Q: The target is a DUF6457 domain-containing protein from Actinomycetes.

Target sequence: MSTLDDWIGQACAALDLPADLIPTDRRDALLDLTRDVAHGVARIAGPLTCYLVGVAVGRGADPEQALATLTALTGTVEQTKE

Starting antibody Fv: VH: QVQLQESGPGLVAPSQSLSITCTVSGFSLTSSRVNWVRQPPGKGLEWLGMIRSNGRKFYNSALKSRLSISKDNSKSQVFLKMNSLHTDDTARYYCAREQELSLAYWGQGTTLTVSS VL: DIVLTQSPASLSASVGETVTITCRASGNLEFGIAWYQQKQGKSPQLLVYSGSLLADGVPSRFSGSGSGTQYSLKINSLQPEDFGSYYCQHSDILPETFGGGTKLEIK

Backbone model:
Amino acid sequence: MSTLDDWIGQACAALDLPADLIPTDRRDALLDLTRDVAHGVARIAGPLTCYLVGVAVGRGADPEQALATLTALTGTVEQTKE
Amino acid sequence: QVQLQESGPGLVAPSQSLSITCTVSGFSLTSSRVNWVRQPPGKGLEWLGMIRSNGRKFYNSALKSRLSISKDNSKSQVFLKMNSLHTDDTARYYCAREQELSLAYWGQGTTLTVSS
Amino acid sequence: DIVLTQSPASLSASVGETVTITCRASGNLEFGIAWYQQKQGKSPQLLVYSGSLLADGVPSRFSGSGSGTQYSLKINSLQPEDFGSYYCQHSDILPETFGGGTKLEIK
Repeated sequence: MSTLDDWIGQACAALDLPADLIPTDRRDALLDLTRDVAHGVARIAGPLTCYLVGVAVGRGADPEQALATLTALTGTVEQTKE
Repeated sequence: QVQLQESGPGLVAPSQSLSITCTVSGFSLTSSRVNWVRQPPGKGLEWLGMIRSNGRKFYNSALKSRLSISKDNSKSQVFLKMNSLHTDDTARYYCAREQELSLAYWGQGTTLTVSS
Repeated sequence: DIVLTQSPASLSASVGETVTITCRASGNLEFGIAWYQQKQGKSPQLLVYSGSLLADGVPSRFSGSGSGTQYSLKINSLQPEDFGSYYCQHSDILPETFGGGTKLEIK
């Protein structure tokens, strides 16, 4: 049990969201995307990209699909920077 | 219960190749990240590389030309290969599962000795 | 690549003392660092992640702090089982790197 789990639980409660909204494998996928975006686009793009994923999911997108879409897009940006 | 276990040849001659297998249980390689770390005798930890759930791989910059990481999701196995071994490659080799940007679960490690 | 510089490289302390180990990064870290303890002959064990979060089962006498380029691990009321080596590690950007280690010996 960690203070991160406690924080996520408290934040979900404050926003009236299910407590299990971001299980560990989704956290890891978001963190992978954040690292990729920081490297391939800009350091500050990480939190902004995560916000966009959240909006897409809130509008009905499948979370795994949304993450995969932005991961692929980040890979395209990395290739053009060569 | 999350477990990782490394197995390798133990002793290898210089200029030969190393192949180590990490067998995992209690979690799926289709949703996880596995890292390889080595530790020469009496020295510190050196990150070697990692493989993500989608198969994307990243390597230590200094060793990249000699390293290869792959996996077989259905067998729950991750593989580390290193070519052109030197005596300096003598070390204990670990696999570890990355969780929340840290290495939360480690194998017991397997020792490689590179000696003629 | 981000370089992590740990200090001190080694240190001796008595049971009951408080010790602090530092880790300096060559560039700002957004996600902080992790700290690992390694006892002689054993695998490393995660103590702290994301700079200050304790891993499950880690005693509260361990604490991590810091941000940006400077981080520390503090051990209050040192116990005999705390001797061993300590490593910091980052994974903000790939490749990941470890600090050089700190060997903690009990006087």

A: All structures and effects on binding described here come from computation, not experiment.

Q: Round 1 is H:R52→I + H:F58→Y, numbering sequentially along the heavy (H:) and light (L:) chains and leaving target residues unprefixed. What happens?

A: It ranks far worse than the starting design, which stays the reference. In CDR-H2, H:R52 forms salt bridges with target D32 and D36, while H:F58 has no steady contact. The variant cannot be placed reliably, plausibly because isoleucine offers those acids no charge.

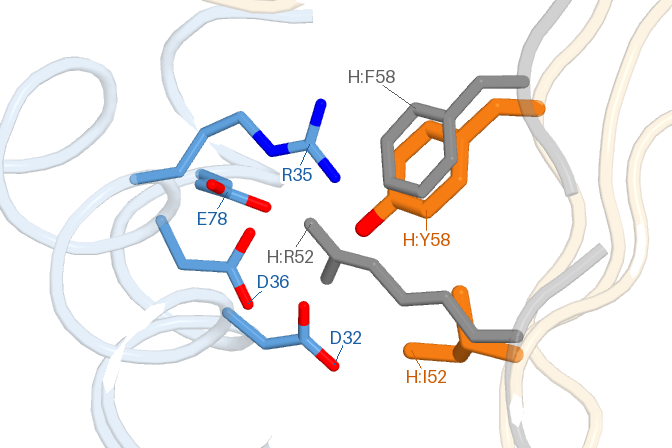
H:R52→I + H:F58→Y near target D32, R35, D36 and E78, with old side chains gray, new ones orange and target residues blue. Each close-up shows one of several predicted models, with close polar atoms joined by dashes; only those that persist from model to model count as bonds in the text.

Q: What about round 2, H:L101→I + L:L53→E + L:E96→K?

A: It is expected to hurt badly. In the reference, H:L101 (CDR-H3) rests against target L31 and R35, L:L53 (CDR-L2) against T3, and L:E96 (CDR-L3) pairs with R35. No dependable pose emerges. Putting lysine opposite an arginine is the likeliest cause, though it is not isolated.

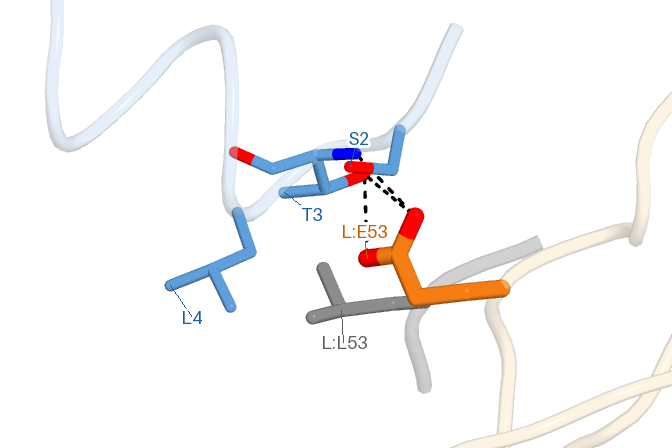
L:L53→E beside target S2, T3 and L4.

Q: Round 3 is H:R33→N + L:L53→F. How does it fare?

A: It ranks better and becomes the reference. In CDR-H1, H:N33 trades the arginine's packing and salt bridge for a hydrogen bond to target D32. L:F53 keeps T3 and adds L4, a natural partner for a nonpolar ring. Either mutation could be responsible.

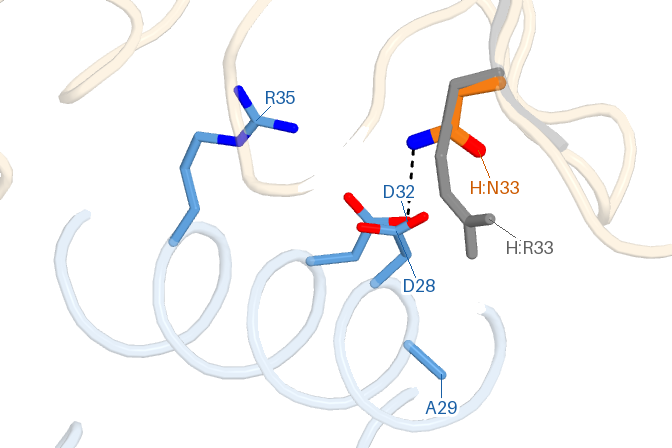
H:R33→N with target D28, A29, D32 and R35.

Q: And round 4, H:S31→I + L:F53→W?

A: The pair is predicted to weaken binding. H:I31, in CDR-H1, presses on target D25, which serine only grazes, setting a greasy group against a charge. L:W53 reaches W7 but gives up L4, so the larger ring may fit less well.

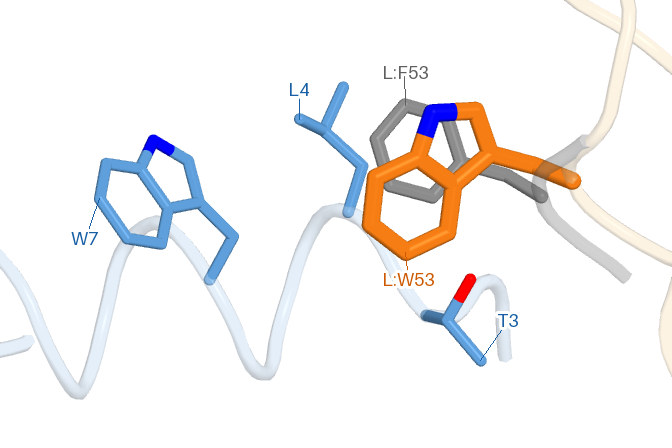
L:F53→W beside target T3, L4 and W7.

Q: What does L:Y49→L + L:F53→T do in round 5?

A: It ranks worse. The framework residue L:Y49 packs against target S2 and L4, hydrogen bonding to S2 and the L4 backbone; leucine holds none of this. L:T53 merely brushes S2, T3 and L4. Removing both rings seems to leave the target's N-terminus poorly held.

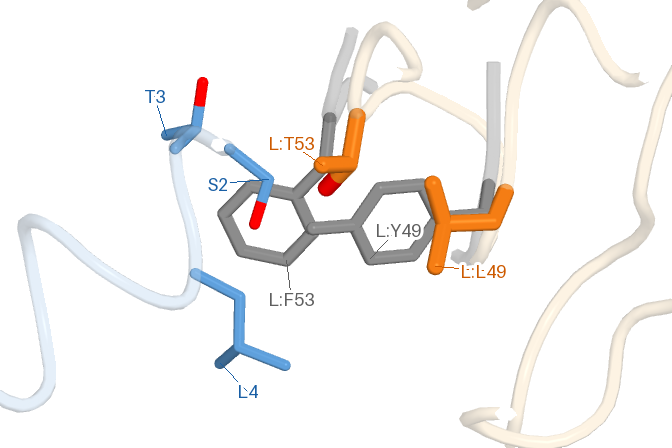
L:Y49→L + L:F53→T near target S2, T3 and L4.

Q: Round 6 tries H:R52→F + L:F53→W. What is the result?

A: Predicted binding weakens sharply, and no trustworthy pose is found. Phenylalanine cannot replace the H:R52 salt bridges to target D32 and D36. Since L:W53 still allows a pose in round 4, suspicion falls mainly on the missing arginine.

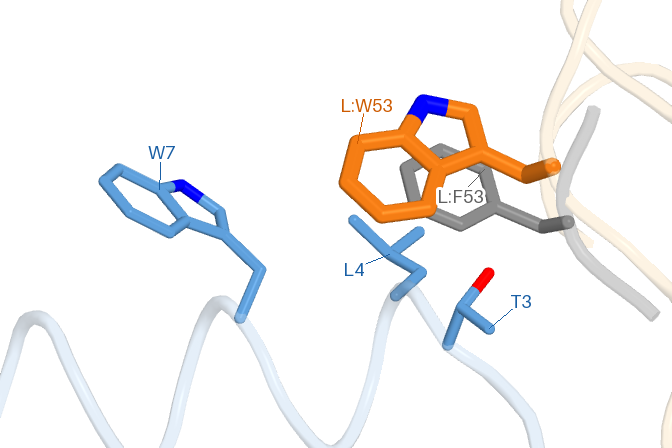
L:F53→W with target T3, L4 and W7.

Q: How about round 7, H:L101→F + L:S91→V + L:L94→N?

A: It ranks about level, so the reference stands. H:F101 covers target L31 and R35 as leucine does. In CDR-L3, L:V91 loses serine's backbone hydrogen bond to R35, and L:N94 loses a faint touch there. These changes appear tolerated, or they offset one another.

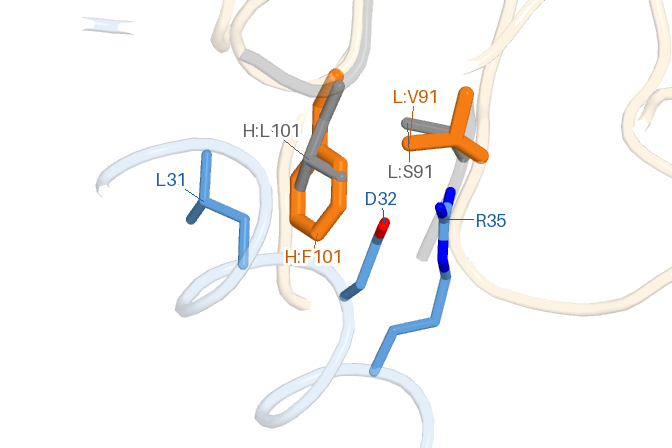
H:L101→F + L:S91→V around target L31, D32 and R35.

Q: What comes of L:N28→S + L:D92→L in round 8?

A: Little change is expected, and neither is kept. L:S28, in CDR-L1, preserves the backbone hydrogen bond to target R43. L:L92, in CDR-L3, exchanges a salt bridge with R43 for packing on T34 and R35, while L:I93 settles against R43. The packing may make up for the lost charge pair.

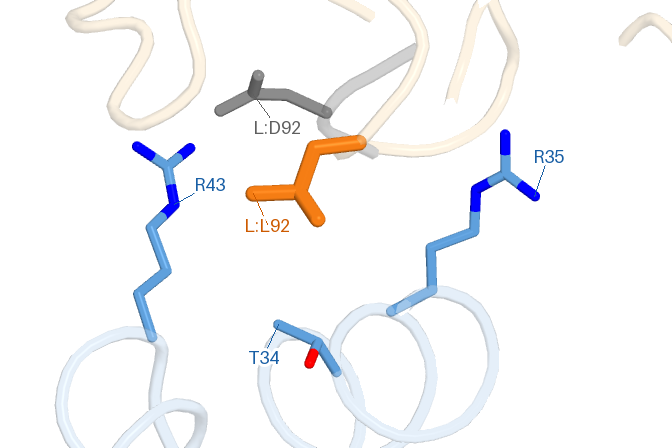
L:D92→L with target T34, R35 and R43.

Q: Round 9 is L:F53→W + L:D92→E. Where does it rank?

A: It ranks far worse. L:W53 keeps target T3 but again loses L4. L:E92 retains the salt bridge to R43, while in CDR-H2, H:R56 loses its bridge to E78. These differences do not fully explain so large a drop.

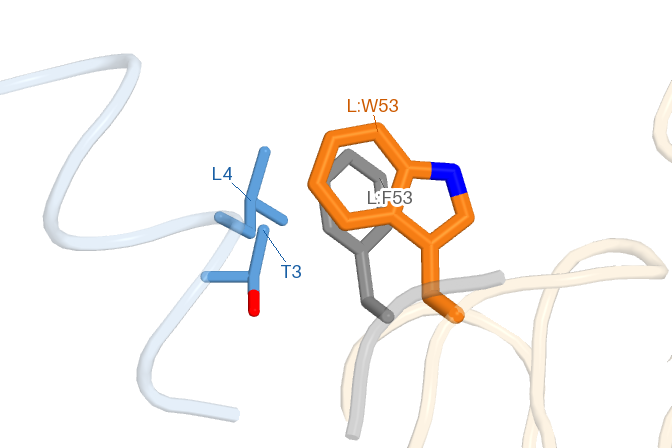
L:F53→W beside target T3 and L4.

Q: And round 10, L:Y49→L + L:L54→S + L:I93→E?

A: This is expected to help, and all three enter the reference. L:L49 gives up tyrosine's hydrogen bonds and only skims target L4. However, L:S54 in CDR-L2 now lies against M1 and bonds backbone to backbone with S2, where leucine has only glancing contact. L:E93 in CDR-L3 shifts from brushing H39 and R43 to brushing R35. H:E100 gains packing on R27, and L:F31 on R35. Perhaps the small serine lets the backbones meet, compensating for the tyrosine.

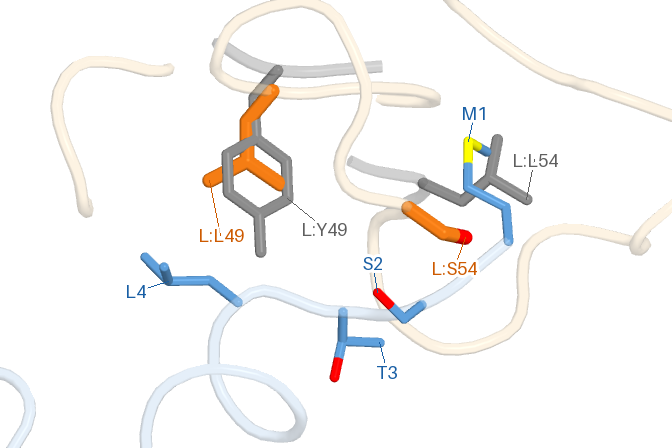
L:Y49→L + L:L54→S along target M1, S2, T3 and L4.

Q: What does round 11 give, with H:S31→E + L:F53→T + L:E96→D?

A: It is predicted to weaken binding greatly. H:E31 sets a negative charge against target D25, and L:T53 largely abandons the ring's packing on T3, L4 and W7. L:D96 still pairs with R35, but the L:S54 bond to S2 and a salt bridge from L:E30 to R43 disappear. Repulsion and lost packing are both plausible causes.

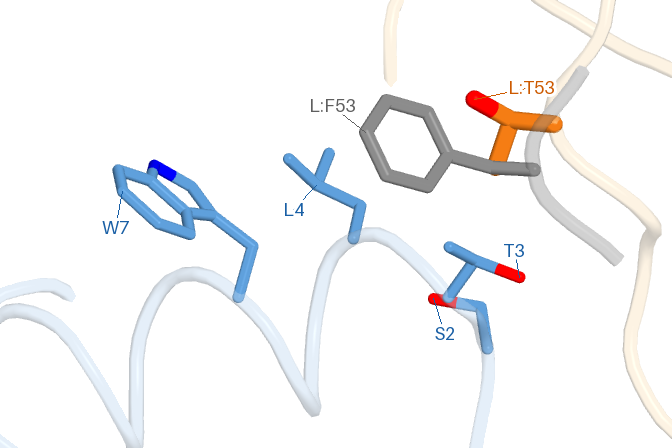
L:F53→T near target S2, T3, L4 and W7.

Q: Round 12 combines H:R52→I + H:L101→R. What happens?

A: The combination ranks worse. H:I52 forfeits the bridges to target D32 and D36. H:R101 adds hydrogen bonds to T34 and the L31 backbone, but brings positive charge close to R35. L:F31, in CDR-L1, also comes away from T34 and R35. The new bonds apparently cannot cover these costs.

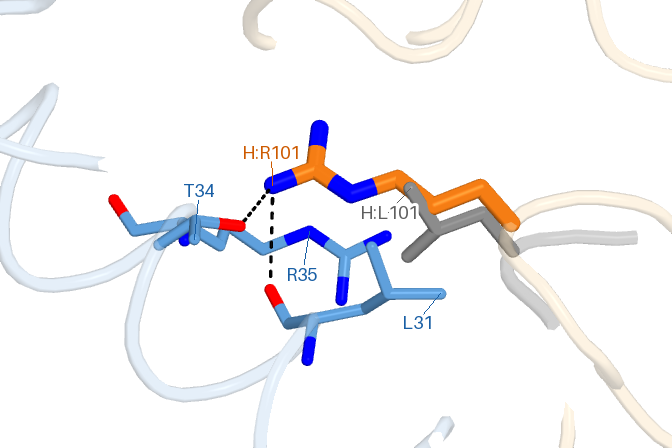
H:L101→R among target L31, T34 and R35.

Q: How does H:R56→K + H:L101→Q + L:L94→Q do in round 13?

A: Predicted binding is essentially unchanged, so the reference stays. H:K56 keeps the bridge to target D36 but not E78. H:Q101 lies against R35 as well as L31, while L:Q94 loosens its contact with R35. The E78 bridge may therefore be dispensable.

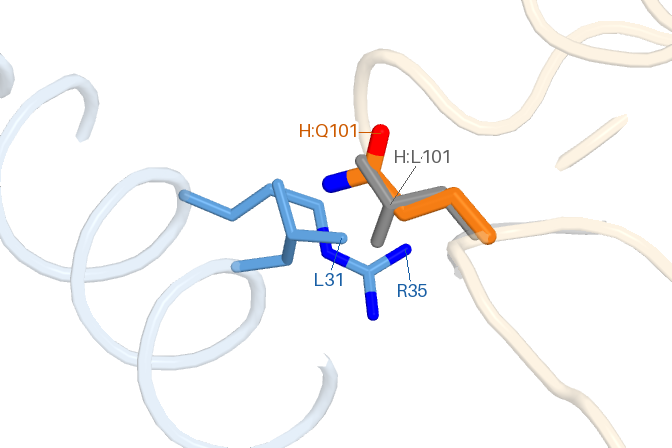
H:L101→Q beside target L31 and R35.

Q: What about round 14, H:E100→W + L:E96→Y?

A: That is expected to hurt substantially. In CDR-H3, H:W100 adds packing on target I8 and a hydrogen bond to D5, but sacrifices the salt bridge to R27. L:Y96 packs and hydrogen bonds with R35 in place of a salt bridge, and H:E98 and L:E30 lose their bridges to R35 and R43. These arginines seem to prefer acids to rings.

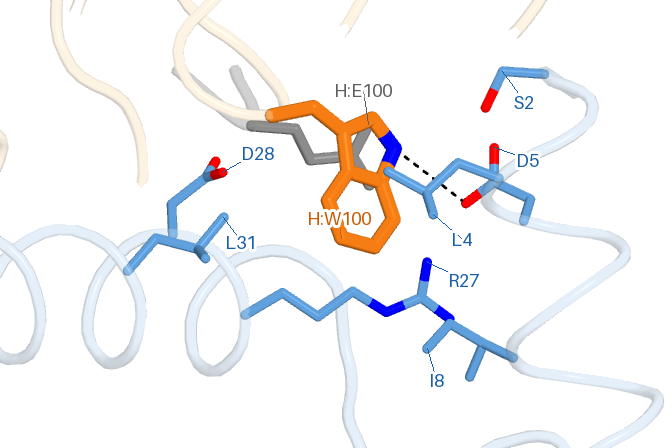
H:E100→W with target L4, D5, I8, R27, D28 and L31.

Q: Round 15 is H:L101→W + L:E30→Y. How does it compare?

A: It ranks worse. H:W101 extends from target L31 to T34 and R35 and hydrogen bonds to the L31 backbone, but L:F31 loses R35. L:Y30, in CDR-L1, replaces the R43 salt bridge with light touches on R43 and P47. Crowding or the lost charge could explain it.

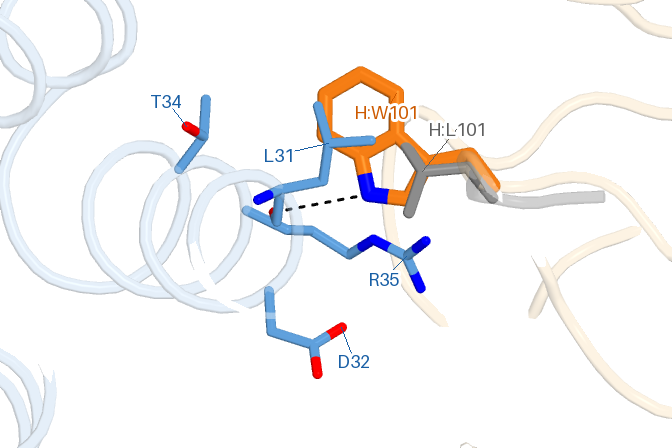
H:L101→W near target L31, D32, T34 and R35.

Q: And round 16, L:L94→F + L:E96→D?

A: These are predicted to strengthen binding, and both are kept. L:F94 packs on target R35 as leucine does, and the shorter L:D96 preserves its salt bridge, although H:E98 loses its own. A ring can interact favorably with arginine's flat charged group, but the contacts alone do not explain the gain.

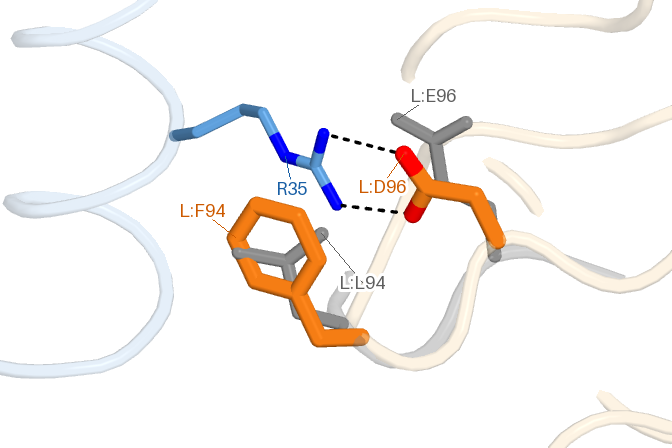
L:L94→F + L:E96→D around target R35.

Q: Which design is best overall?

A: The round 16 design ranks far better than the start, with a confidently predicted interface. It carries H:R33→N + L:Y49→L + L:L53→F + L:L54→S + L:I93→E + L:L94→F + L:E96→D.

Final sequence: VH: QVQLQESGPGLVAPSQSLSITCTVSGFSLTSSNVNWVRQPPGKGLEWLGMIRSNGRKFYNSALKSRLSISKDNSKSQVFLKMNSLHTDDTARYYCAREQELSLAYWGQGTTLTVSS VL: DIVLTQSPASLSASVGETVTITCRASGNLEFGIAWYQQKQGKSPQLLVLSGSFSADGVPSRFSGSGSGTQYSLKINSLQPEDFGSYYCQHSDEFPDTFGGGTKLEIK

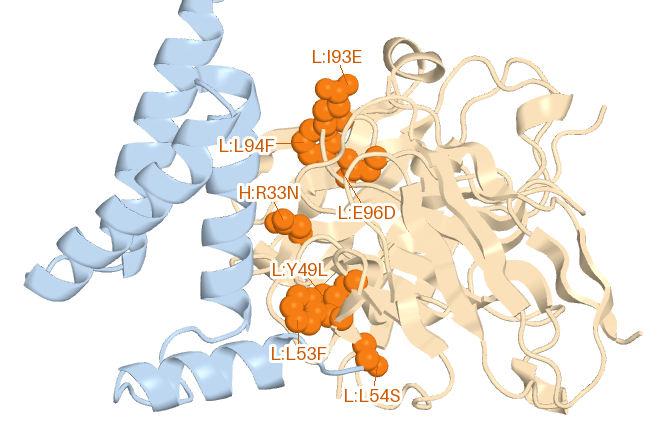
The whole final complex, with the target pale blue, the binder pale orange and side chains that differ from the start as orange spheres.

Q: What does this target want from a binder?

A: The predictions favor matched charges along its helices: H:R52 facing target D32 and D36, H:E100 facing R27, and an acid at L:96 facing R35, with L:F94 packed alongside. Neutral H:N33 suffices as another partner for D32. At the target's N-terminus, they favor L:F53 over T3, L4 and W7, and small L:S54 beside M1 and S2. H:101 appears more forgiving, accepting leucine, phenylalanine or glutamine against L31.

They disfavor nonpolar replacements for H:R52, tryptophan or threonine at L:53, an acid facing D25, added positive charge near R35, and rings replacing the acids that meet the target's arginines. Because every round combines mutations, each preference remains an inference.